The target was a nucleoid-associated protein of the YbaB/EbfC family from Nocardia.

Target sequence: MNQAMDELEARANRTLNRLRDLADQMAEVRVRETSSDGAITVVVDGNGTLQDLTLSTAIAKLTPAEFERVLVGTAGRAAQRAFAERGDLVNAFNEELRE

Starting nanobody, numbered sequentially along the chain: QVQLQESGGGSVQAGGSLRLSCVASGSISSMVRVDWYRQAPGKQRELVAGITINGIKWYGDFVKGRFTISRDNAKNTVYLQMDSLKPEDTAVYYCAALVLSPSLSVSTYWGHGTQVTVSS

Modelled complex:
């Protein structure tokens, strides 16, 4: 194996390691949002998929319709933040590749 | 599509017991919250009990320890055990479930109701 082929292999391995790091960072994205009354806390992943739902006894004071509105609102805010965090990770990765 | 069906109603003498069931069927990921309501003729619908997916429970003041709400997530079913029944408990009992679909949409569904009649 000549020196030029060894260097190409080394560069490919460094790029693969950076891709693995990005994949790990994206898989670790977790965003927690709590409703203003504290009754509902959600955790979403980087795709906005619900990972955890925590409810307090305060939810007993909410009607089903009020509970639905608060849950959807809280999950929506969490998802928006999760998408922004993913975007920041991708932007940082792209800046690394330019170097 | 999601459907709720109540069952377990009927007639019983005062002091007796009944167990109501609310079964959800259709495209369901989870029942986030289920409430039981009741409505007697000429009266407004009132909260009987509620339960969340993580097991938080609450009861209307008139229950006074006589009813117990529980759930079986594997069967998408919520139960209302009613003990020490009184003629004042005579009503149509409805379940309302806030359901999370596999597509992550959230909607509240109501059952058709089941009659409970308590005679003295």
């Amino acid at each position: 194996m000549n020196q030029a082929m060894d260097e190409l292999e080394a560069r490919a391995n460094r790029t693969l390691n950076r891709l693995r790091d990005l994949a790990d960072q994206m898989a670790e994205v977790r965003v927690r949002e709590t409703s203003s009354d504290g009754a509902i806390t959600v955790v979403v992943d980087g795709n906005g998929t619900l990972q955890d739902l925590t409810l307090s006894t305060a939810i007993a004071k909410l009607t089903p319709a009020e509970f639905e509105r608060v849950l959807v609102g809280t999950a929506g805010r969490a998802a928006q933040r999760a998408f922004a965090e993913r975007g920041d990770l991708v932007n940082a990765f792209n800046e690394e590749l330019r170097e | 599509q999601v459907q709720l069906q109540e069952s377990g109603g009927g007639s019983v003498q005062a002091g007796g017991s009944l167990r109501l069931s609310c079964v959800a069927s259709g495209s369901i990921s989870s029942m986030v919250r289920v409430d039981w309501y009741r409505q007697a003729p000429g009266k407004q619908r009132e909260l009987v009990a509620g339960i969340t997916i993580n097991g938080i429970k609450w009861y209307g003041d008139f229950v006074k320890g006589r009813f117990t709400i529980s759930r079986d997530n594997a069967k998408n079913t919520v139960y209302l055990q009613m003990d020490s029944l009184k003629p004042e408990d005579t009503a149509v009992y409805y379940c309302a479930a806030l359901v999370l679909s596999p597509s992550l949409s959230v909607s509240t569904y109501w059952g058709h109701g089941t009659q409970v009649t308590v005679s003295s």

All structures and binding effects here were computed, and would need experiments to confirm them.

The first round tried Val106→Leu in the binder's CDR3 loop, where valine rested against the target's helical Leu71 and Val72. In the prediction, this swap seemed to hurt binding. No reliable pose emerged, though leucine's extra carbon may have been hard to accommodate. The starting design remained the parent sequence, the one on which the next swap was made.

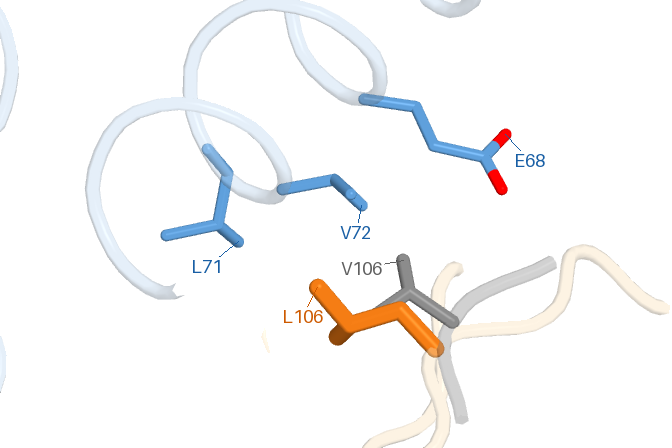
Val106→Leu beside target Glu68, Leu71 and Val72, with the old side chain gray, the new one orange and target residues blue. In every panel, a dashed line is a polar contact in that particular model; the text counts only contacts that most of the models share.

Round two made Arg33→Pro in CDR1. The arginine hydrogen-bonded to the backbone of target Ile59 and Leu62 and lay against Phe67. So edited, the binder was predicted to bind far less strongly, and could not be placed with confidence. Proline lacks arginine's reach and charge and constrains the backbone, any of which might have mattered.

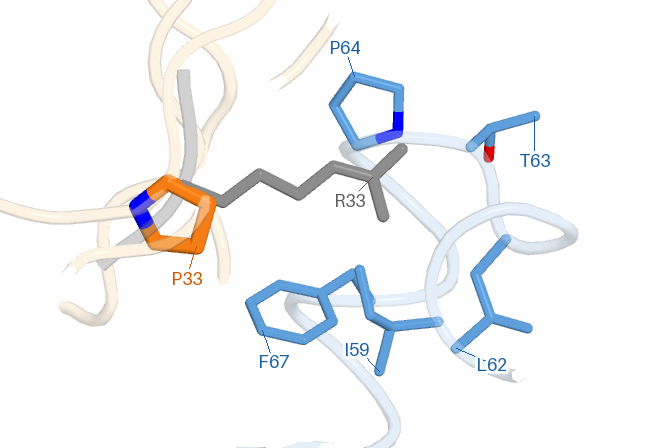
Arg33→Pro, overlaid on the parent's pose, near target Ile59, Leu62 and Phe67.

Next door, Val32→Trp replaced a valine touching target Leu53 and Phe67. This variant performed far worse than the parent sequence in the modelling. Its pose was uncertain, but the bulky indole probably did not fit a space suited to valine.

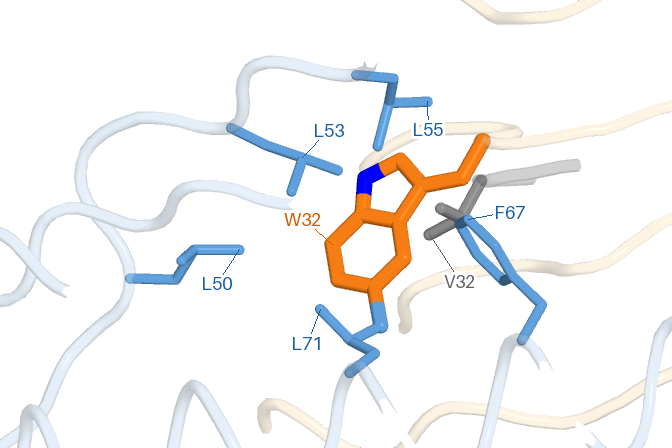
Val32→Trp among target Leu50, Leu53, Leu55, Phe67 and Leu71.

Round four, Val99→Leu, changed a CDR3 residue with no lasting target contact. With this swap included, the binder was expected to outbind the parent sequence, and it became the new parent. Leu99 made no stable contact either, but its neighbours did: Leu100 met target Leu50, Pro102 formed a backbone-to-backbone hydrogen bond with that same residue, and Leu104 traded target Thr49 for Val44. Binder Asn54 lost its packing against target Leu55, and binder Thr108 its backbone hydrogen bond to target Glu68. The swap probably acted indirectly, by reseating the loop.

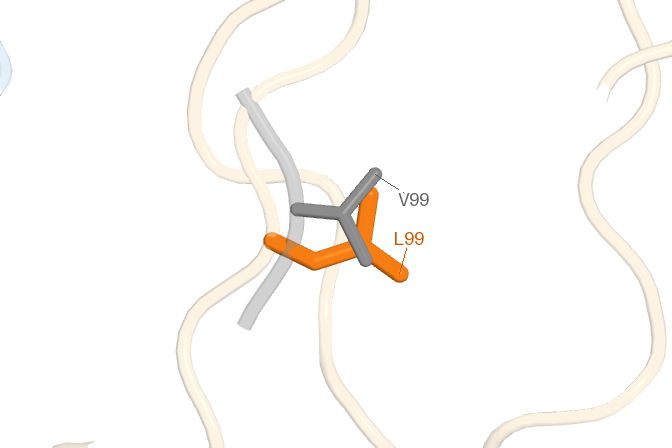
Val99→Leu, with no target residue near enough to be drawn.

Round five tried Arg33→Phe, removing the arginine that bonded to target Ile59 and Leu62 and touched Phe67. The computed effect on binding was severely harmful, with no dependable pose. An aromatic ring could in principle pair with the target's Phe67, but apparently could not replace a flexible, charged side chain.

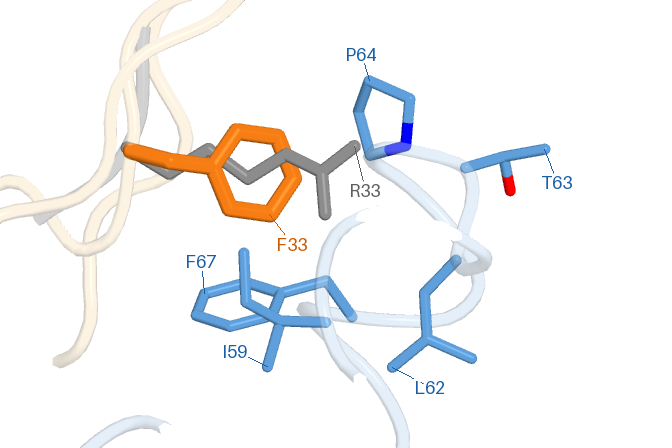
Arg33→Phe, overlaid on the parent's pose, near target Ile59, Leu62 and Phe67.

In round six, Leu100→Phe enlarged the CDR3 residue lying on target Leu50. The edited binder was predicted to bind about as strongly, so leucine stayed. The ring kept target Leu50 and also reached Leu71, suggesting that this spot tolerated extra bulk without rewarding it.

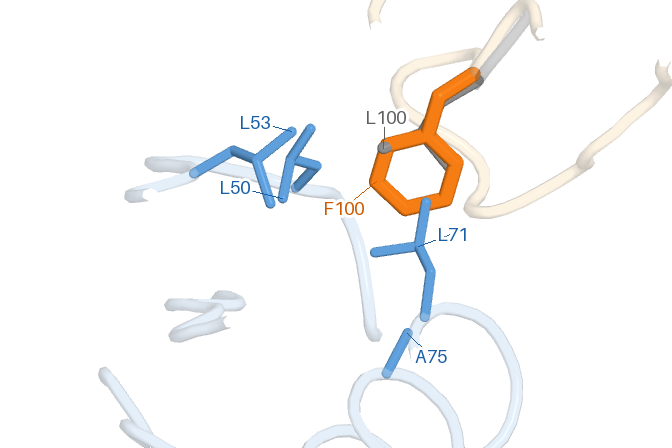
Leu100→Phe among target Leu50, Leu53, Leu71 and Ala75.

Round seven moved to CDR2 with Ile53→Phe, where the isoleucine only grazed target Leu55. In the modelling, this variant performed better than the parent sequence, and it was carried forward. Phe53 pressed against both Leu53 and Leu55 of the target's strand, although binder Asn54 lost its hydrogen bond to the Leu55 backbone. Covering two hydrophobic side chains with one broad ring plausibly outweighed that loss.

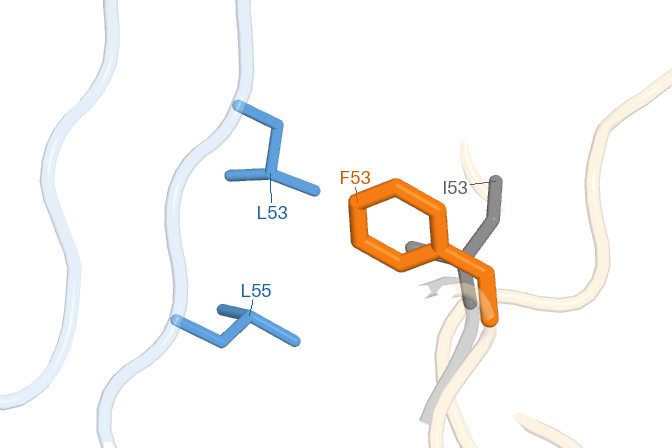
Ile53→Phe beside target Leu53 and Leu55.

Round eight made Pro102→Arg in CDR3, at the backbone hydrogen bond to target Leu50. With arginine there, the binder was expected to track the parent sequence closely, and proline was retained. The bond survived. Because it used main-chain atoms, the side chain's identity probably mattered little.

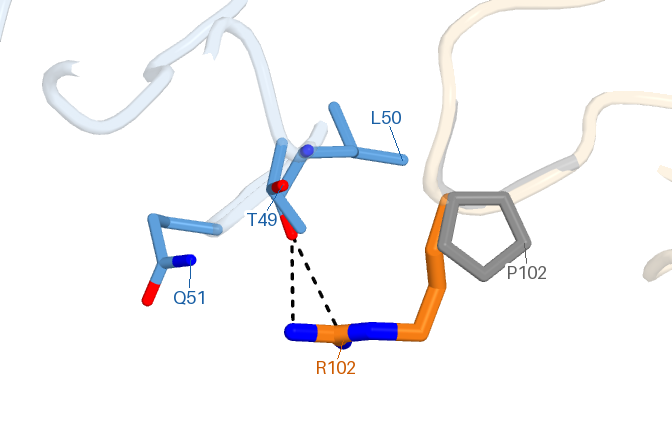
Pro102→Arg beside target Thr49, Leu50 and Gln51.

Round nine tried Asp35→Gln in CDR1, where aspartate by then sat against target Pro64. By computation, this seemed to hurt binding badly. Glutamine found no consistent contact, and binder Ile56 lost touch with target Ile59. The aspartate's short length or its charge may have helped this face of the binder settle.

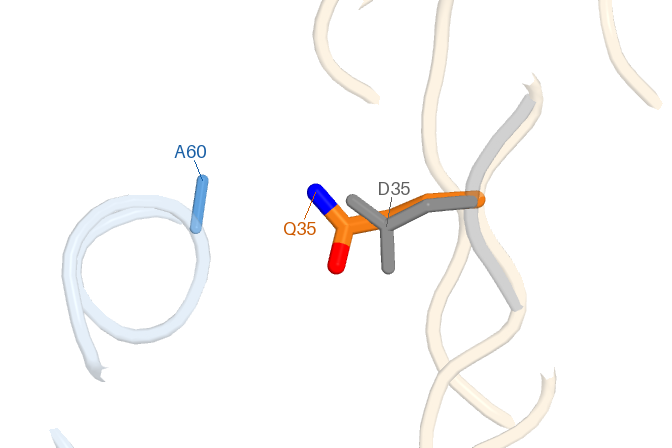
Asp35→Gln near target Ala60, with the parent overlaid on the variant's pose.

Round ten, Ile56→Val, shortened a CDR2 residue spanning target Leu55, Ser56, Thr57 and Ile59. This binder was predicted to bind much less strongly. Valine held only target Ser56 and Thr57, and binder Asp35 came away from target Pro64. Binder Asn54 regained its hydrogen bond and Leu100 reached target Leu71, without making up the difference. One carbon was probably what let isoleucine reach both hydrophobic partners.

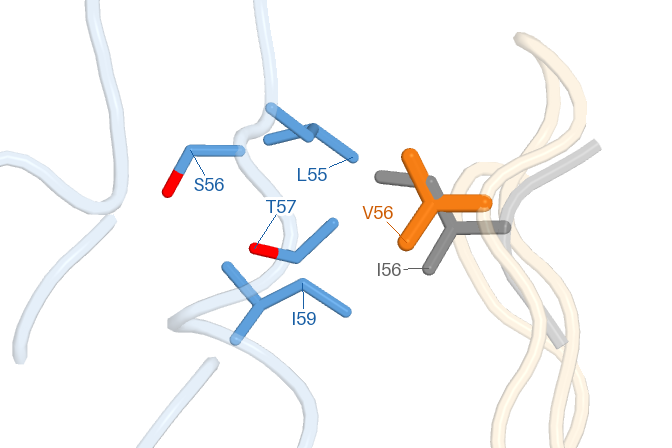
Ile56→Val beside target Leu55, Ser56, Thr57 and Ile59.

In round eleven, Thr108→Lys replaced a CDR3 threonine hydrogen-bonded to target Glu68. The variant's predicted performance was on par with the parent sequence, which stayed in place. Despite their opposite charges, lysine only brushed the glutamate. Binder Arg33 lost both backbone hydrogen bonds and Val106 left target Glu68, while binder Arg33 and Leu47 met target Pro64 and the Asn54 bond returned. These changes may have roughly cancelled.

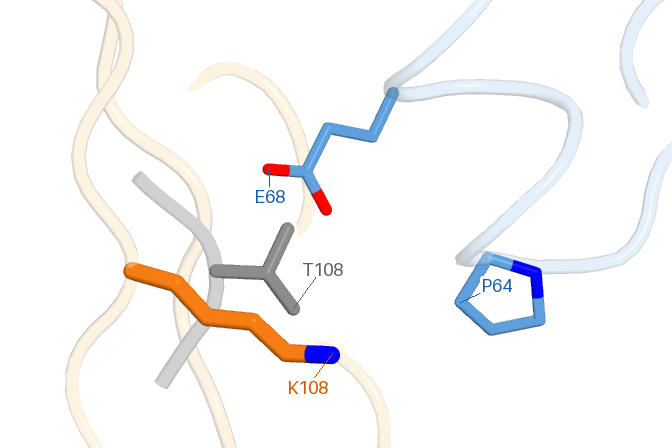
Thr108→Lys near target Pro64 and Glu68.

Round twelve repeated Val106→Leu on the current parent, whose valine touched target Glu68, Leu71 and Val72. With leucine included, the binder was expected to fall far short of the parent sequence. Leu106 kept only target Leu71, and binder Val32, Ile56 and Leu100 lost target Leu53, Ile59 and Leu50, respectively. Such scattered losses suggested that extra bulk against the helix pushed the binder out of position.

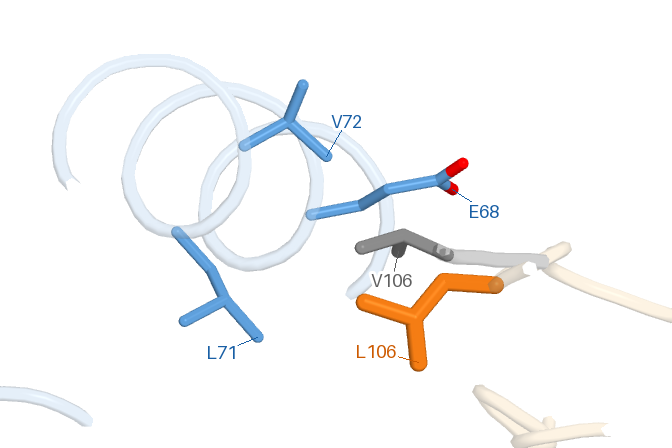
Val106→Leu beside target Glu68, Leu71 and Val72.

Round thirteen made Asp35→Trp, again at the aspartate next to target Pro64. The calculation pointed to a large loss of binding. Tryptophan still touched that proline, binder Asn54 regained its bond, and target Leu71 exchanged binder Val106 for Leu100. These contacts did not explain the drop, though both replacements tried here were larger than aspartate and uncharged.

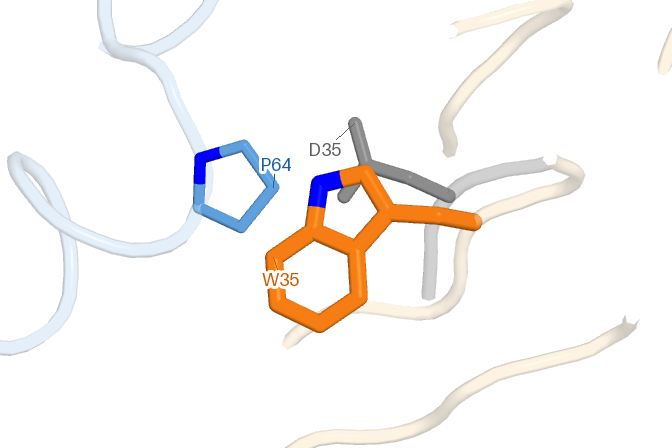
Asp35→Trp beside target Pro64.

Round fourteen tried Arg33→Leu at the arginine contacting target Ile59, Leu62 and Phe67. The edited binder was predicted to bind far more weakly, and no trustworthy pose was found. With three nonpolar replacements faring alike, the position seemed to need arginine's length, polarity or charge.

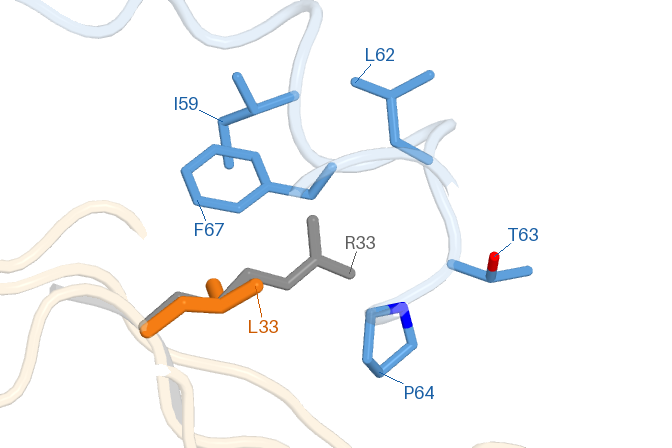
Arg33→Leu, overlaid on the parent's pose, near target Ile59, Leu62 and Phe67.

Round fifteen, Met31→Ile, altered a CDR1 residue without a stable target contact. The variant outperformed the parent sequence in the prediction and replaced it. Ile31 likewise made no lasting contact. Binder Arg33 and Leu47 took over from Asp35 against target Pro64, and the Asn54 bond returned. Arg33 also lost both backbone hydrogen bonds, so those alone were unlikely to explain its importance. The branched isoleucine may have changed how the loop sat, but the contacts gave no clear cause.

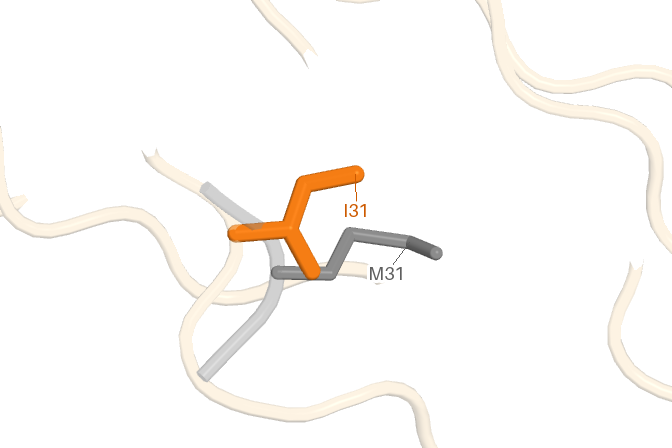
Met31→Ile, with no target residue near enough to be drawn.

Round sixteen combined Trp58→Leu in CDR2 with Val106→Ala in CDR3. The tryptophan by then only skimmed target Ile59, while the valine touched target Glu68, Leu71 and Val72. With both swaps included, the binder was expected to outbind the parent sequence, and both were kept. Leu58 settled against target Ile59 and Ala60, whereas Ala106 scarcely reached target Glu68 and Val72. Binder Val32 gained target Leu71, and binder Arg33, Thr52 and Leu100 lost target Pro64, Ile59 and Leu53, respectively. A better fit at 58, less crowding at 106, or both could have been responsible, since neither swap was tried alone.

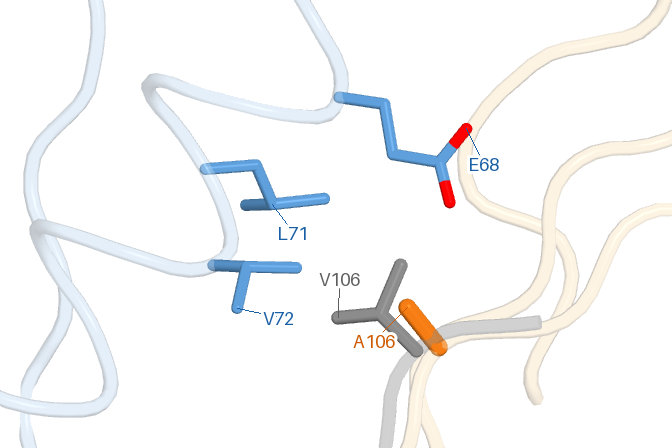
Val106→Ala beside target Glu68, Leu71 and Val72.

That design was the best overall, carrying Met31→Ile, Ile53→Phe, Trp58→Leu, Val99→Leu and Val106→Ala. It was predicted to bind far better than the starting nanobody, with a confidently modelled interface.

Final sequence: QVQLQESGGGSVQAGGSLRLSCVASGSISSIVRVDWYRQAPGKQRELVAGITFNGIKLYGDFVKGRFTISRDNAKNTVYLQMDSLKPEDTAVYYCAALLLSPSLSASTYWGHGTQVTVSS

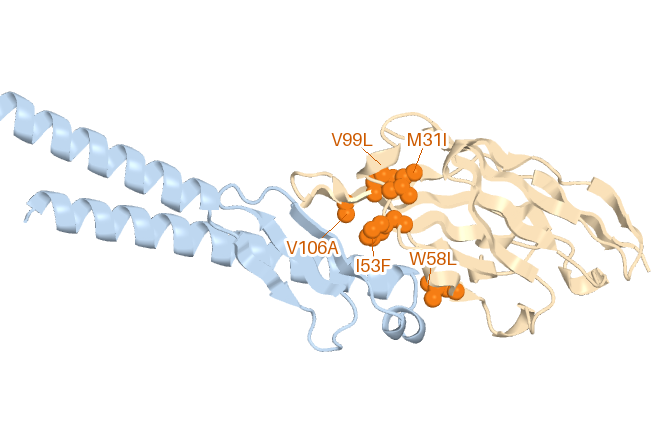
The final complex, with the target pale blue, the binder pale orange and side chains that differ from the start as orange spheres.

The predictions favored a closely fitted, mostly hydrophobic surface. In CDR2, that meant an aromatic ring at 53 over target Leu53 and Leu55, and isoleucine at 56 bridging target Leu55 and Ile59, supported by binder Leu58 and the Asn54 hydrogen bond. In CDR1, it meant a compact valine at 32 and arginine at 33 against target Phe67, with aspartate kept at 35. Framework Tyr37 and Leu47 covered target Pro64. In CDR3, leucines at 98, 100 and 104 covered a patch including target Val44, Leu50, Phe67, Leu71 and Ala75, while position 102 supplied a backbone bond with either side chain tried. Binder Ile31 and Leu99 were favored despite making no steady contact.

The predictions argued against enlarging binder positions 32, 35 or 106, shortening 56, or putting a nonpolar residue at 33, and they showed no gain from added positive charge at 102 or 108.